Designing an antibody Fv against a DUF2141 domain-containing protein

A loop arginine, met by both chains of the starting antibody, marks this site on a DUF2141 domain-containing protein from a marine sediment metagenome. Every structure and binding outcome here is a computer prediction, not a measurement.

Target: MSRWLLIALVGLLGWVPPAPSVSLRVQPRIAFVPVVWIVSVRVPPHPENRYLVIGYRMDGEDGWTTVSSMTLDGENERESPLGPRGREIRQTRPGSYTMLAQVKNGLGAVTAQDKARLRVLKWGG

Starting design: VH: QVQLVQSGAEVKKPGASVKVSCETSGYTFTDYWISWVRQAPGHGLEWMGWINPYSGNTNYAQKLQGRVTMTTDTSTSTAYMELRSLRSDDTAVYYCARDFDFPLDEYYWGQGTLVTVSS VL: DIQMTQSPSSVSASVGDRVTITCRASQGIIHNLAWFQHKPGKAPKLLIYAAFIRASGVPSRFSGSGSGTDFTLTISSLQPEDFATYYCQQQYGQTYTFGQGTRLEIK

This is the structural model for those sequences.
Amino acid sequence: MSRWLLIALVGLLGWVPPAPSVSLRVQPRIAFVPVVWIVSVRVPPHPENRYLVIGYRMDGEDGWTTVSSMTLDGENERESPLGPRGREIRQTRPGSYTMLAQVKNGLGAVTAQDKARLRVLKWGG
Amino acid sequence: QVQLVQSGAEVKKPGASVKVSCETSGYTFTDYWISWVRQAPGHGLEWMGWINPYSGNTNYAQKLQGRVTMTTDTSTSTAYMELRSLRSDDTAVYYCARDFDFPLDEYYWGQGTLVTVSS
Amino acid sequence: DIQMTQSPSSVSASVGDRVTITCRASQGIIHNLAWFQHKPGKAPKLLIYAAFIRASGVPSRFSGSGSGTDFTLTISSLQPEDFATYYCQQQYGQTYTFGQGTRLEIK
């Protein structure tokens, strides 16, 4: 491969289109009952974005509790789909939890995800 | 047994960059955030930032924004912290730490990496 | 950008003494505060998280209290191994912040 071809290939390989992404923020991560989780999500616009699913589950349980299940409008989508302040979730059950956010394309495939681990503590030890 | 092993001491000149590695073992790497903390001689602890290895998302202390990059390699269960445009006041011991476990009983630290910035 | 202010900067005390260290946050952080012990040449050690909860293996002479903006670490009866520097850290915000530290020295 010629020196000029290598320079051209390095230039092309240096360009990477943005990948789909999602950033999940939950606070507080550790608190005593009762807790209000403030859940916020940032989803940069992307032409493949079609769905956002956010749920949580106490570790060791099978079922998910849905926080949000919504459609996304690709590049027209707002970057903060839950709104500028996010969503408040009240939790009264002590335990360890996992919150999961998933962005899906039009075929339903997960193209980006994020998770947060949360701990809800009981007063009195 | 959870273990965090950091790369060895480094000596750098002002204006250079340093990249410290933190190889983890004994747990599921992507389940826990990694924090980076430093201590300059004669100074207190300074939190630098965290990275979530599951997603690659980061947050940095405002003082370091623009000069620090934290990354991970999940295939080797290794976290990295790169600090650019080094100054003499970046001389410090740098620690990686696994953030809170669930249950929240344990916080694990690397052994520390001395980075010396001198002309 | 949550600032943490510790008081005092240093304490001189004897084995058996009761020592109190305080930490004030520039805004409310609920219970999202940890206390660390740091000895020269060693990594920091978590003592207290969630303002009140002792980490695994931490002796009962260490206790934490407070909420909102004002927090306290108490050592009820100092032991020789307790001479160290102590840091609070807020863990509420998007970024974490240490207090400036309190050096506990033998008298």
């Amino acid at each position: 491969m010629s020196r000029w071809l290598l320079i051209a290939l390095v230039g092309l390989l240096g360009w990477v289109p943005p990948a789909p992404s999602v950033s999940l923020r939950v606070q507080p991560r550790i608190a005593f009952v009762p807790v209000v989780w403030i859940v916020s999500v940032r989803v940069p616009p992307h032409p493949e974005n079609r769905y956002l699913v956010i749920g949580y589950r106490m570790d060791g349980e099978d079922g998910w509790t849905t926080v949000s299940s919504m459609t996304l409008d690709g590049e027209n989508e707002r970057e903060s789909p839950l709104g500028p302040r996010g969503r408040e979730i009240r939790q009264t059950r002590p335990g360890s939890y996992t919150m999961l956010a998933q962005v899906k394309n039009g075929l339903g495939a997960v193209t980006a995800q994020d998770k947060a681990r949360l701990r809800v503590l009981k007063w009195g030890g | 047994q959870v273990q965090l092993v950091q790369s060895g001491a480094e000596v750098k000149k002002p204006g250079a960059s340093v990249k410290v590695s933190c190889e983890t073992s004994g747990y599921t790497f992507t389940d826990y955030w990694i924090s980076w903390v430093r201590q300059a001689p004669g100074h207190g602890l300074e939190w630098m930032g965290w990275i979530n290895p599951y997603s690659g998302n980061t947050n940095y202390a405002q003082k370091l924004q623009g000069r620090v990059t934290m990354t991970t390699d999940t295939s080797t269960s290794t976290a990295y912290m790169e600090l650019r445009s080094l100054r003499s006041d970046d001389t410090a011991v740098y620690y990686c730490a696994r953030d809170f476990d669930f249950p929240l009983d344990e916080y694990y630290w690397g052994q520390g990496t001395l980075v010396t910035v001198s002309s | 950008d949550i600032q943490m202010t510790q008081s005092p900067s240093s304490v001189s005390a004897s084995v058996g003494d009761r020592v109190t260290i305080t930490c004030r946050a520039s805004q409310g952080i609920i219970h999202n505060l940890a206390w660390f012990q740091h000895k020269p040449g060693k990594a920091p050690k978590l003592l207290i998280y969630a303002a009140f909860i002792r980490a695994s293996g931490v002796p009962s002479r260490f206790s934490g209290s407070g909420s909102g903006t004002d927090f306290t670490l108490t050592i009820s009866s100092l032991q020789p191994e307790d001479f160290a520097t102590y840091y609070c850290q807020q863990q509420y915000g998007q970024t974490y912040t240490f207090g400036q530290g309190t050096r506990l020295e033998i008298k």

Binder residues are labelled heavy or light, and all others belong to the target. Numbering runs sequentially along each chain, not by an antibody scheme. Each step builds on, and is compared with, the best design so far.

1. Heavy D31 forms a salt bridge with target K115, heavy N59 grazes R25, and heavy F102 rests against R119. Does heavy D31K/N59D/F102M make predicted binding less effective? Result: Yes, far less, and the starting design stays. No reliable pose emerges. Placing lysine beside K115 may cause repulsion, though the three effects cannot be separated.

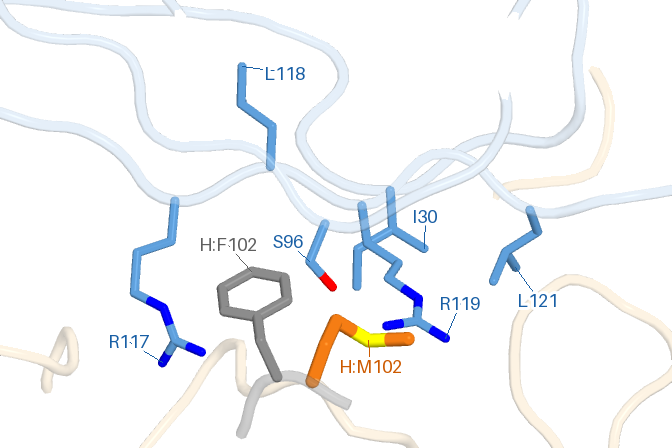
Heavy F102M is shown with the old side chain gray, the new one orange, and target residues including I30, R117 and R119 blue. Throughout, dashed lines are the polar contacts of just the one model drawn; some don't hold up in repeat predictions, and the text doesn't count them.

2. Heavy F102Q alone replaces the ring lying against target R119. Is it a predicted upgrade or downgrade for binding? Result: A downgrade, so it is dropped. Its placement is uncertain, but a flexible, polar glutamine probably offers arginine a poorer packing surface than a flat ring does.

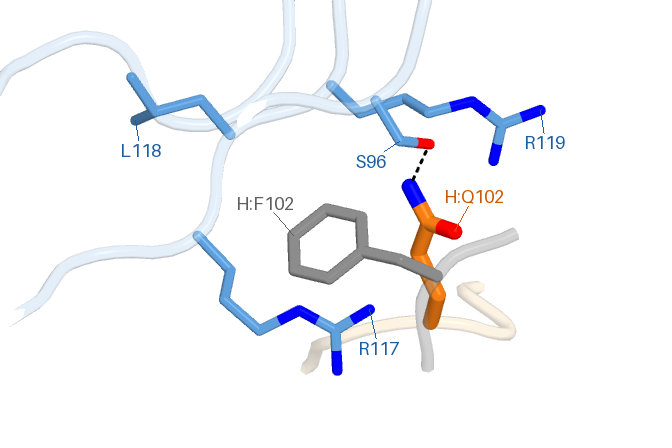
Heavy F102Q is shown with target S96, R117, L118 and R119.

3. Heavy S55 hydrogen-bonds to target D114 and light Y96 to R29, while heavy F102 contacts R119 and light F52 contacts F32 and W123. With heavy S55H/F102W and light F52W/Y96N, would you expect a stronger or weaker binder? Result: Much weaker in the prediction, and not kept. The new contacts are unresolved. Disrupted hydrogen bonds and added bulk are both possible causes.

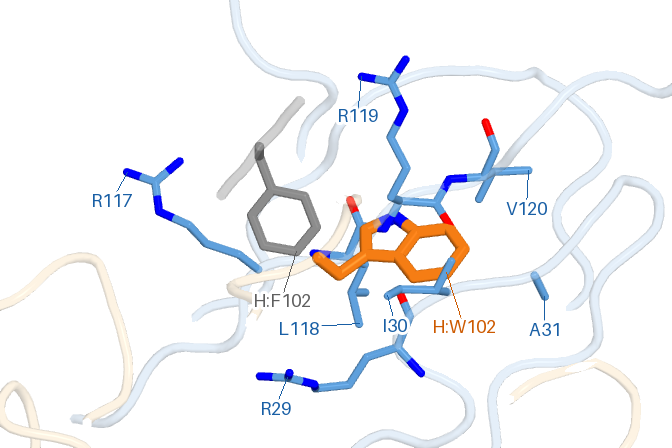
Heavy F102W is overlaid on the earlier pose, with target R29, I30, R117 and R119.

4. Heavy F102Y adds a hydroxyl to the ring against target R119, and light I30N replaces a residue with no consistent contact. Does the pair reduce modelled binding? Result: Yes, greatly, and both are discarded. There is no dependable structure to explain the loss, and neither change can be blamed alone.

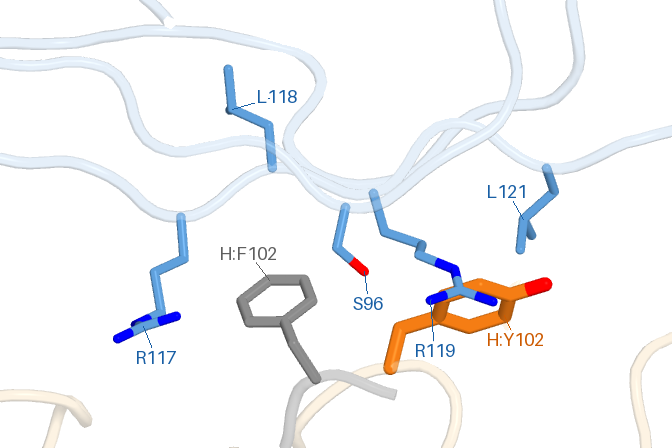
Heavy F102Y is overlaid on the earlier pose, with target R117, L118 and R119.

5. Light N32 hydrogen-bonds to the backbone of target I30. For computed binding, is light N32R an upgrade or a downgrade? Result: A large downgrade, so asparagine stays. The variant cannot be placed with confidence. A short amide suits a close approach to backbone, whereas arginine may be too long and may be repelled by nearby target R29.

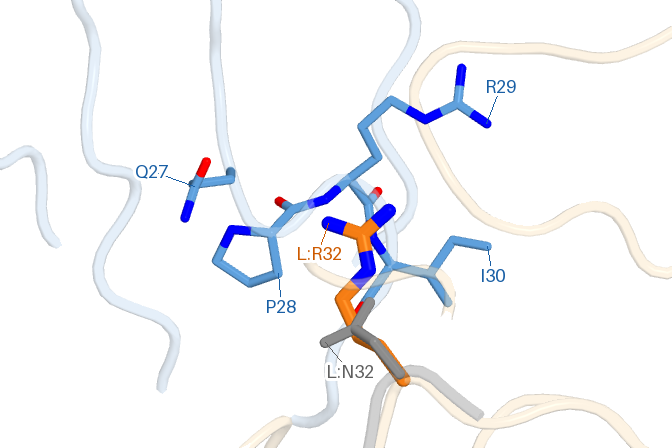
Light N32R is overlaid on the earlier pose, with target Q27, P28, R29 and I30.

6. Heavy Y54 hydrogen-bonds to target Q113, heavy N57 to D114 and the V22 backbone, and light N32 to the I30 backbone, while heavy F102 meets R119. Would heavy Y54R/N57I/F102I with light N32S give stronger or weaker predicted binding? Result: Far weaker, and the set is rejected. No trustworthy pose results, but replacing several hydrogen-bonding groups at once plausibly contributes.

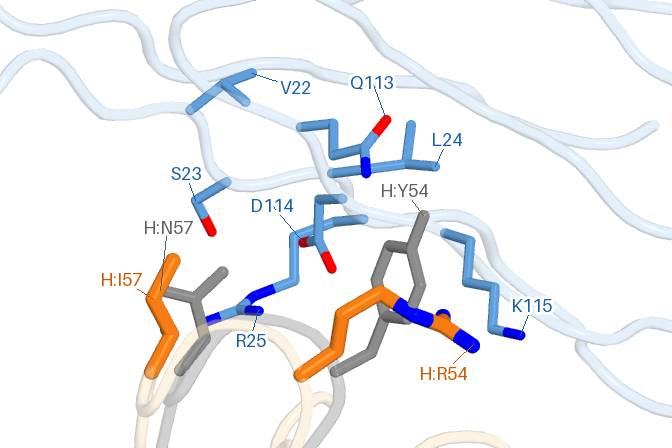
Heavy Y54R/N57I is overlaid on the earlier pose, with target V22, Q113, D114 and K115.

7. Heavy Y54 lies along target Q113, D114 and K115, and heavy F102 along R119. Is heavy Y54D/F102M expected to make the binder less effective? Result: Yes, far less, so neither change is kept. The pose is uncertain. Losing both rings and putting an acid near D114 could each be costly.

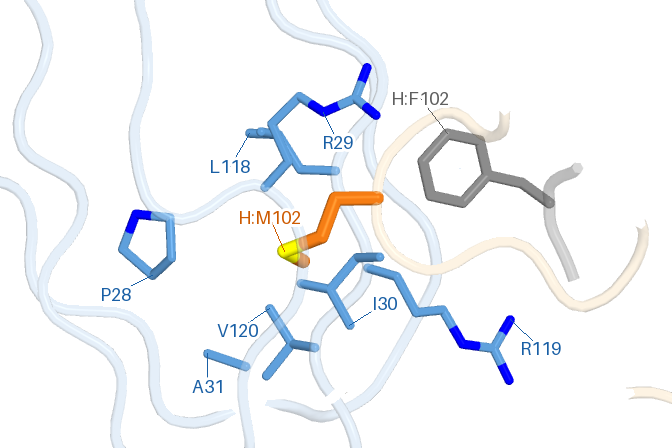
Heavy F102M is overlaid on the earlier pose, with target R29, I30, L118 and R119.

8. Heavy F100 packs against target I30. Is heavy F100I an upgrade or a downgrade for predicted binding? Result: Neither; it is a sideways move and is not adopted. The isoleucine makes no lasting contact, but heavy Y32 now meets R117 and light Y92 gains a backbone hydrogen bond to Q27. These gains may offset the lost packing.

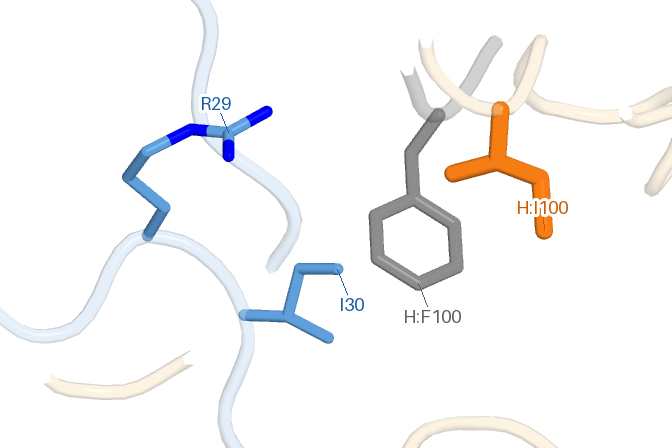
Heavy F100I is shown with target R29 and I30.

9. Heavy F102W enlarges the ring against target R119. Would you predict a stronger or weaker binder? Result: Weaker, as modelled, and the starting design still stands. Without a reliable pose the cause is unclear, though the larger ring may fit poorly among its present neighbours.

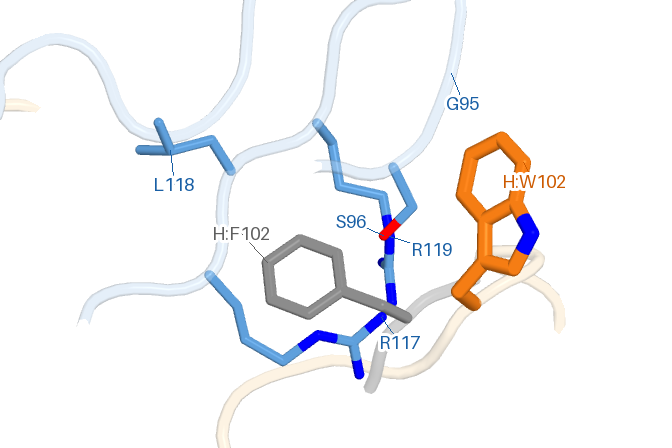
Heavy F102W is shown with target S96, R117, L118 and R119.

10. Heavy Y54 contacts target Q113 through K115, heavy F100 contacts I30, heavy F102 contacts R119, and light I53 brushes F32 and L121. Does heavy Y54I/F100L/F102N with light I53V lessen computed binding? Result: Yes, sharply, and the set is dropped. Its contacts cannot be assigned, but removing three aromatic rings may sacrifice too much packing.

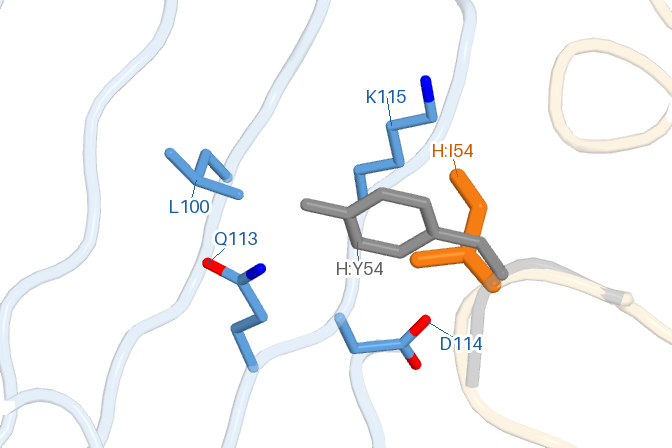
Heavy Y54I is overlaid on the earlier pose, with target L100, Q113, D114 and K115.

11. Heavy Y54 hydrogen-bonds to target Q113, heavy F102 leans on R119, and light F52 on F32 and W123. Is heavy Y54F/F102Y with light F52R a predicted upgrade or downgrade? Result: A large upgrade, and the new best design so far. Heavy F54 loses the hydrogen bond but keeps its packing and adds L100. Heavy Y102 reaches R117 as well as R119, light R52 retains both aromatic partners, and light Y92 gains a backbone hydrogen bond to Q27. Broader packing may explain the gain, but no single change earns the credit, and heavy F102Y also appears in the losing pair of step 4.

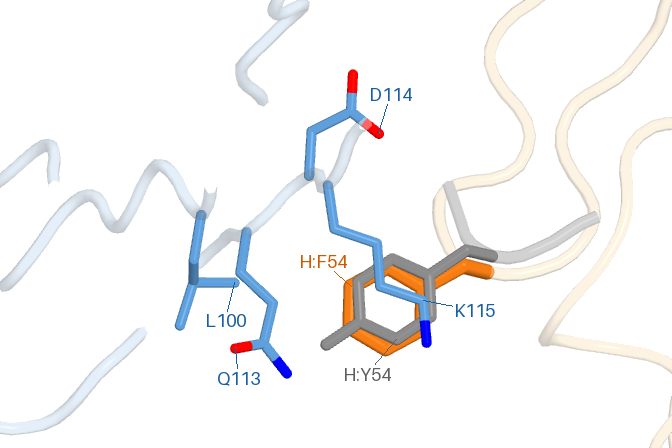
Heavy Y54F is shown with target L100, Q113, D114 and K115.

12. Light Q91 has no persistent target contact, and light G93 only skims Q27. Would light Q91E/G93S make modelled binding stronger or weaker? Result: Stronger, and both changes carry forward. Their own contacts are unchanged and do not explain the gain. Elsewhere, heavy D101 forms a salt bridge with R117 as heavy Y102 leaves that arginine, and light A50 meets target F32. Extra negative charge may suit this arginine-rich surface.

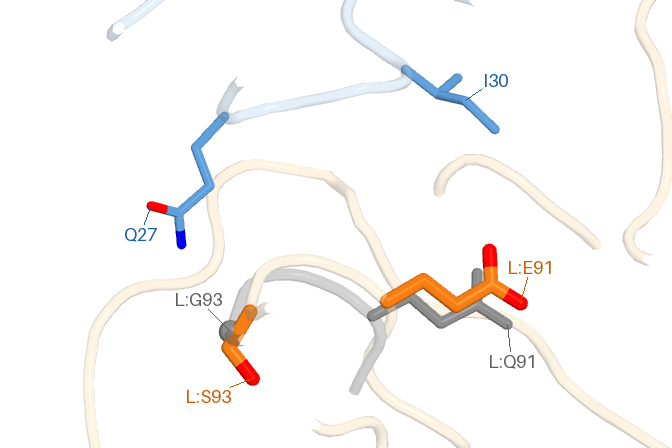
Light Q91E/G93S is shown with target Q27 and I30.

13. Heavy P103 makes glancing contact with target R119. Does heavy P103D leave the binder less effective in the prediction? Result: No, more effective, and it is kept. The aspartate only brushes S96, R117 and R119, while heavy Y102 gains L118 and heavy D101 loses its salt bridge. Attraction to the two arginines, or a loop freed from proline's constraint, may be responsible.

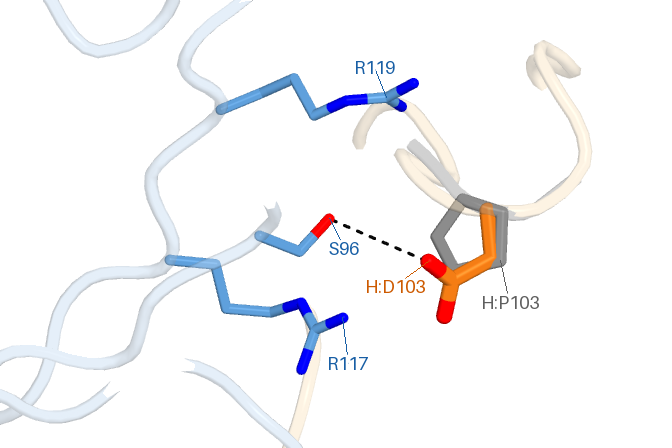
Heavy P103D is shown with target S96, R117 and R119.

14. Heavy Y32 rests on target R117, heavy W33 on R29, and heavy F100 lightly on I30. Heavy Y102 spans I30 and R117 through R119, with a backbone hydrogen bond to R119. For expected binding, is heavy Y32F/W33L/F100I/Y102W an upgrade or a downgrade? Result: An upgrade, and all four carry forward. Heavy W102 keeps the tyrosine's contacts and adds R29, which heavy L33 scarcely reaches. Heavy F32 stays against R117, which gains backbone hydrogen bonds with heavy I100 and heavy D31 and a salt bridge with heavy D99. Light I30 picks up P28, while light A50 loses target F32. Shrinking the neighbours may make room for the tryptophan that fares poorly in step 9, though no variant isolates this.

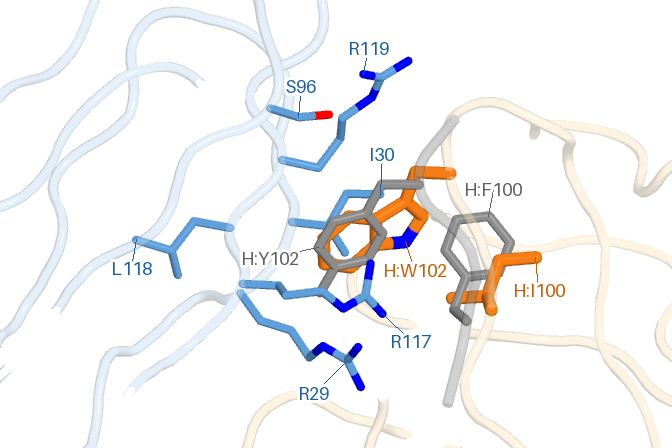
Heavy F100I/Y102W is shown with target R29, I30, R117, L118 and R119.

15. Heavy F54 covers target L100, Q113, D114 and K115. Would heavy F54E give a stronger or weaker predicted binder? Result: Weaker, so phenylalanine stays. The glutamate hydrogen-bonds to Q113 but sits near the like-charged D114. Heavy D31 loses its bonds to K115 and R117, and light Y92 swaps its backbone hydrogen bond to Q27 for another to the same residue. Repulsion and lost packing probably outweigh the bond to Q113.

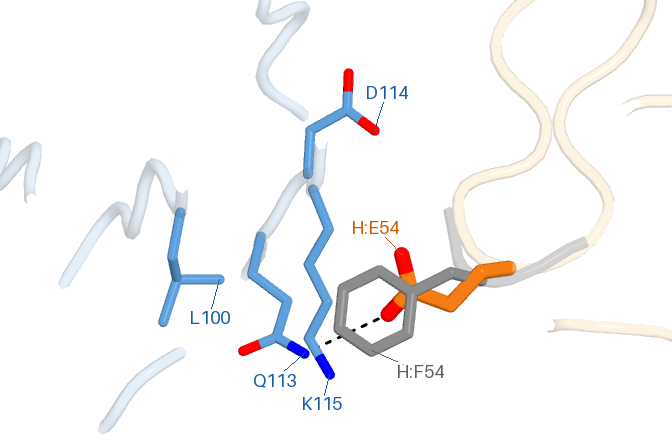
Heavy F54E is shown with target L100, Q113, D114 and K115.

The best design overall comes from step 14 and is predicted to bind far better than the start, with a confidently modelled interface. It carries heavy Y32F/W33L/Y54F/F100I/F102W/P103D and light F52R/Q91E/G93S.

Final design: VH: QVQLVQSGAEVKKPGASVKVSCETSGYTFTDFLISWVRQAPGHGLEWMGWINPFSGNTNYAQKLQGRVTMTTDTSTSTAYMELRSLRSDDTAVYYCARDIDWDLDEYYWGQGTLVTVSS VL: DIQMTQSPSSVSASVGDRVTITCRASQGIIHNLAWFQHKPGKAPKLLIYAARIRASGVPSRFSGSGSGTDFTLTISSLQPEDFATYYCQQEYSQTYTFGQGTRLEIK

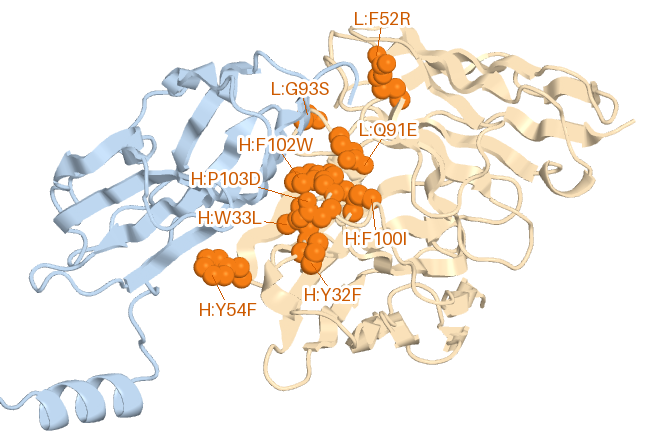
The final complex shows the target in pale blue, the binder in pale orange, and side chains that differ from the start as orange spheres.

The predictions favor acids facing the target's basic residues. In the final model, heavy D31 pairs with K115, heavy D99 with R29 and R117, heavy D103 with R119, and light E91 with R29. They also favor aromatic rings at heavy 54, over L100 and Q113 through K115, and at heavy 102, among the arginines. Short polar side chains supply hydrogen bonds, from heavy N52, S55 and N57 to target D114 and from light N32 to the target I30 backbone. Light H31 and light R52 offer flat side-chain groups to target F32 and W123.

The predictions argue against an acid at heavy 54, arginine at light 32, and removing the ring at heavy 102. Enlarging that ring is favored only alongside certain other changes, so its size is best chosen together with the surrounding residues.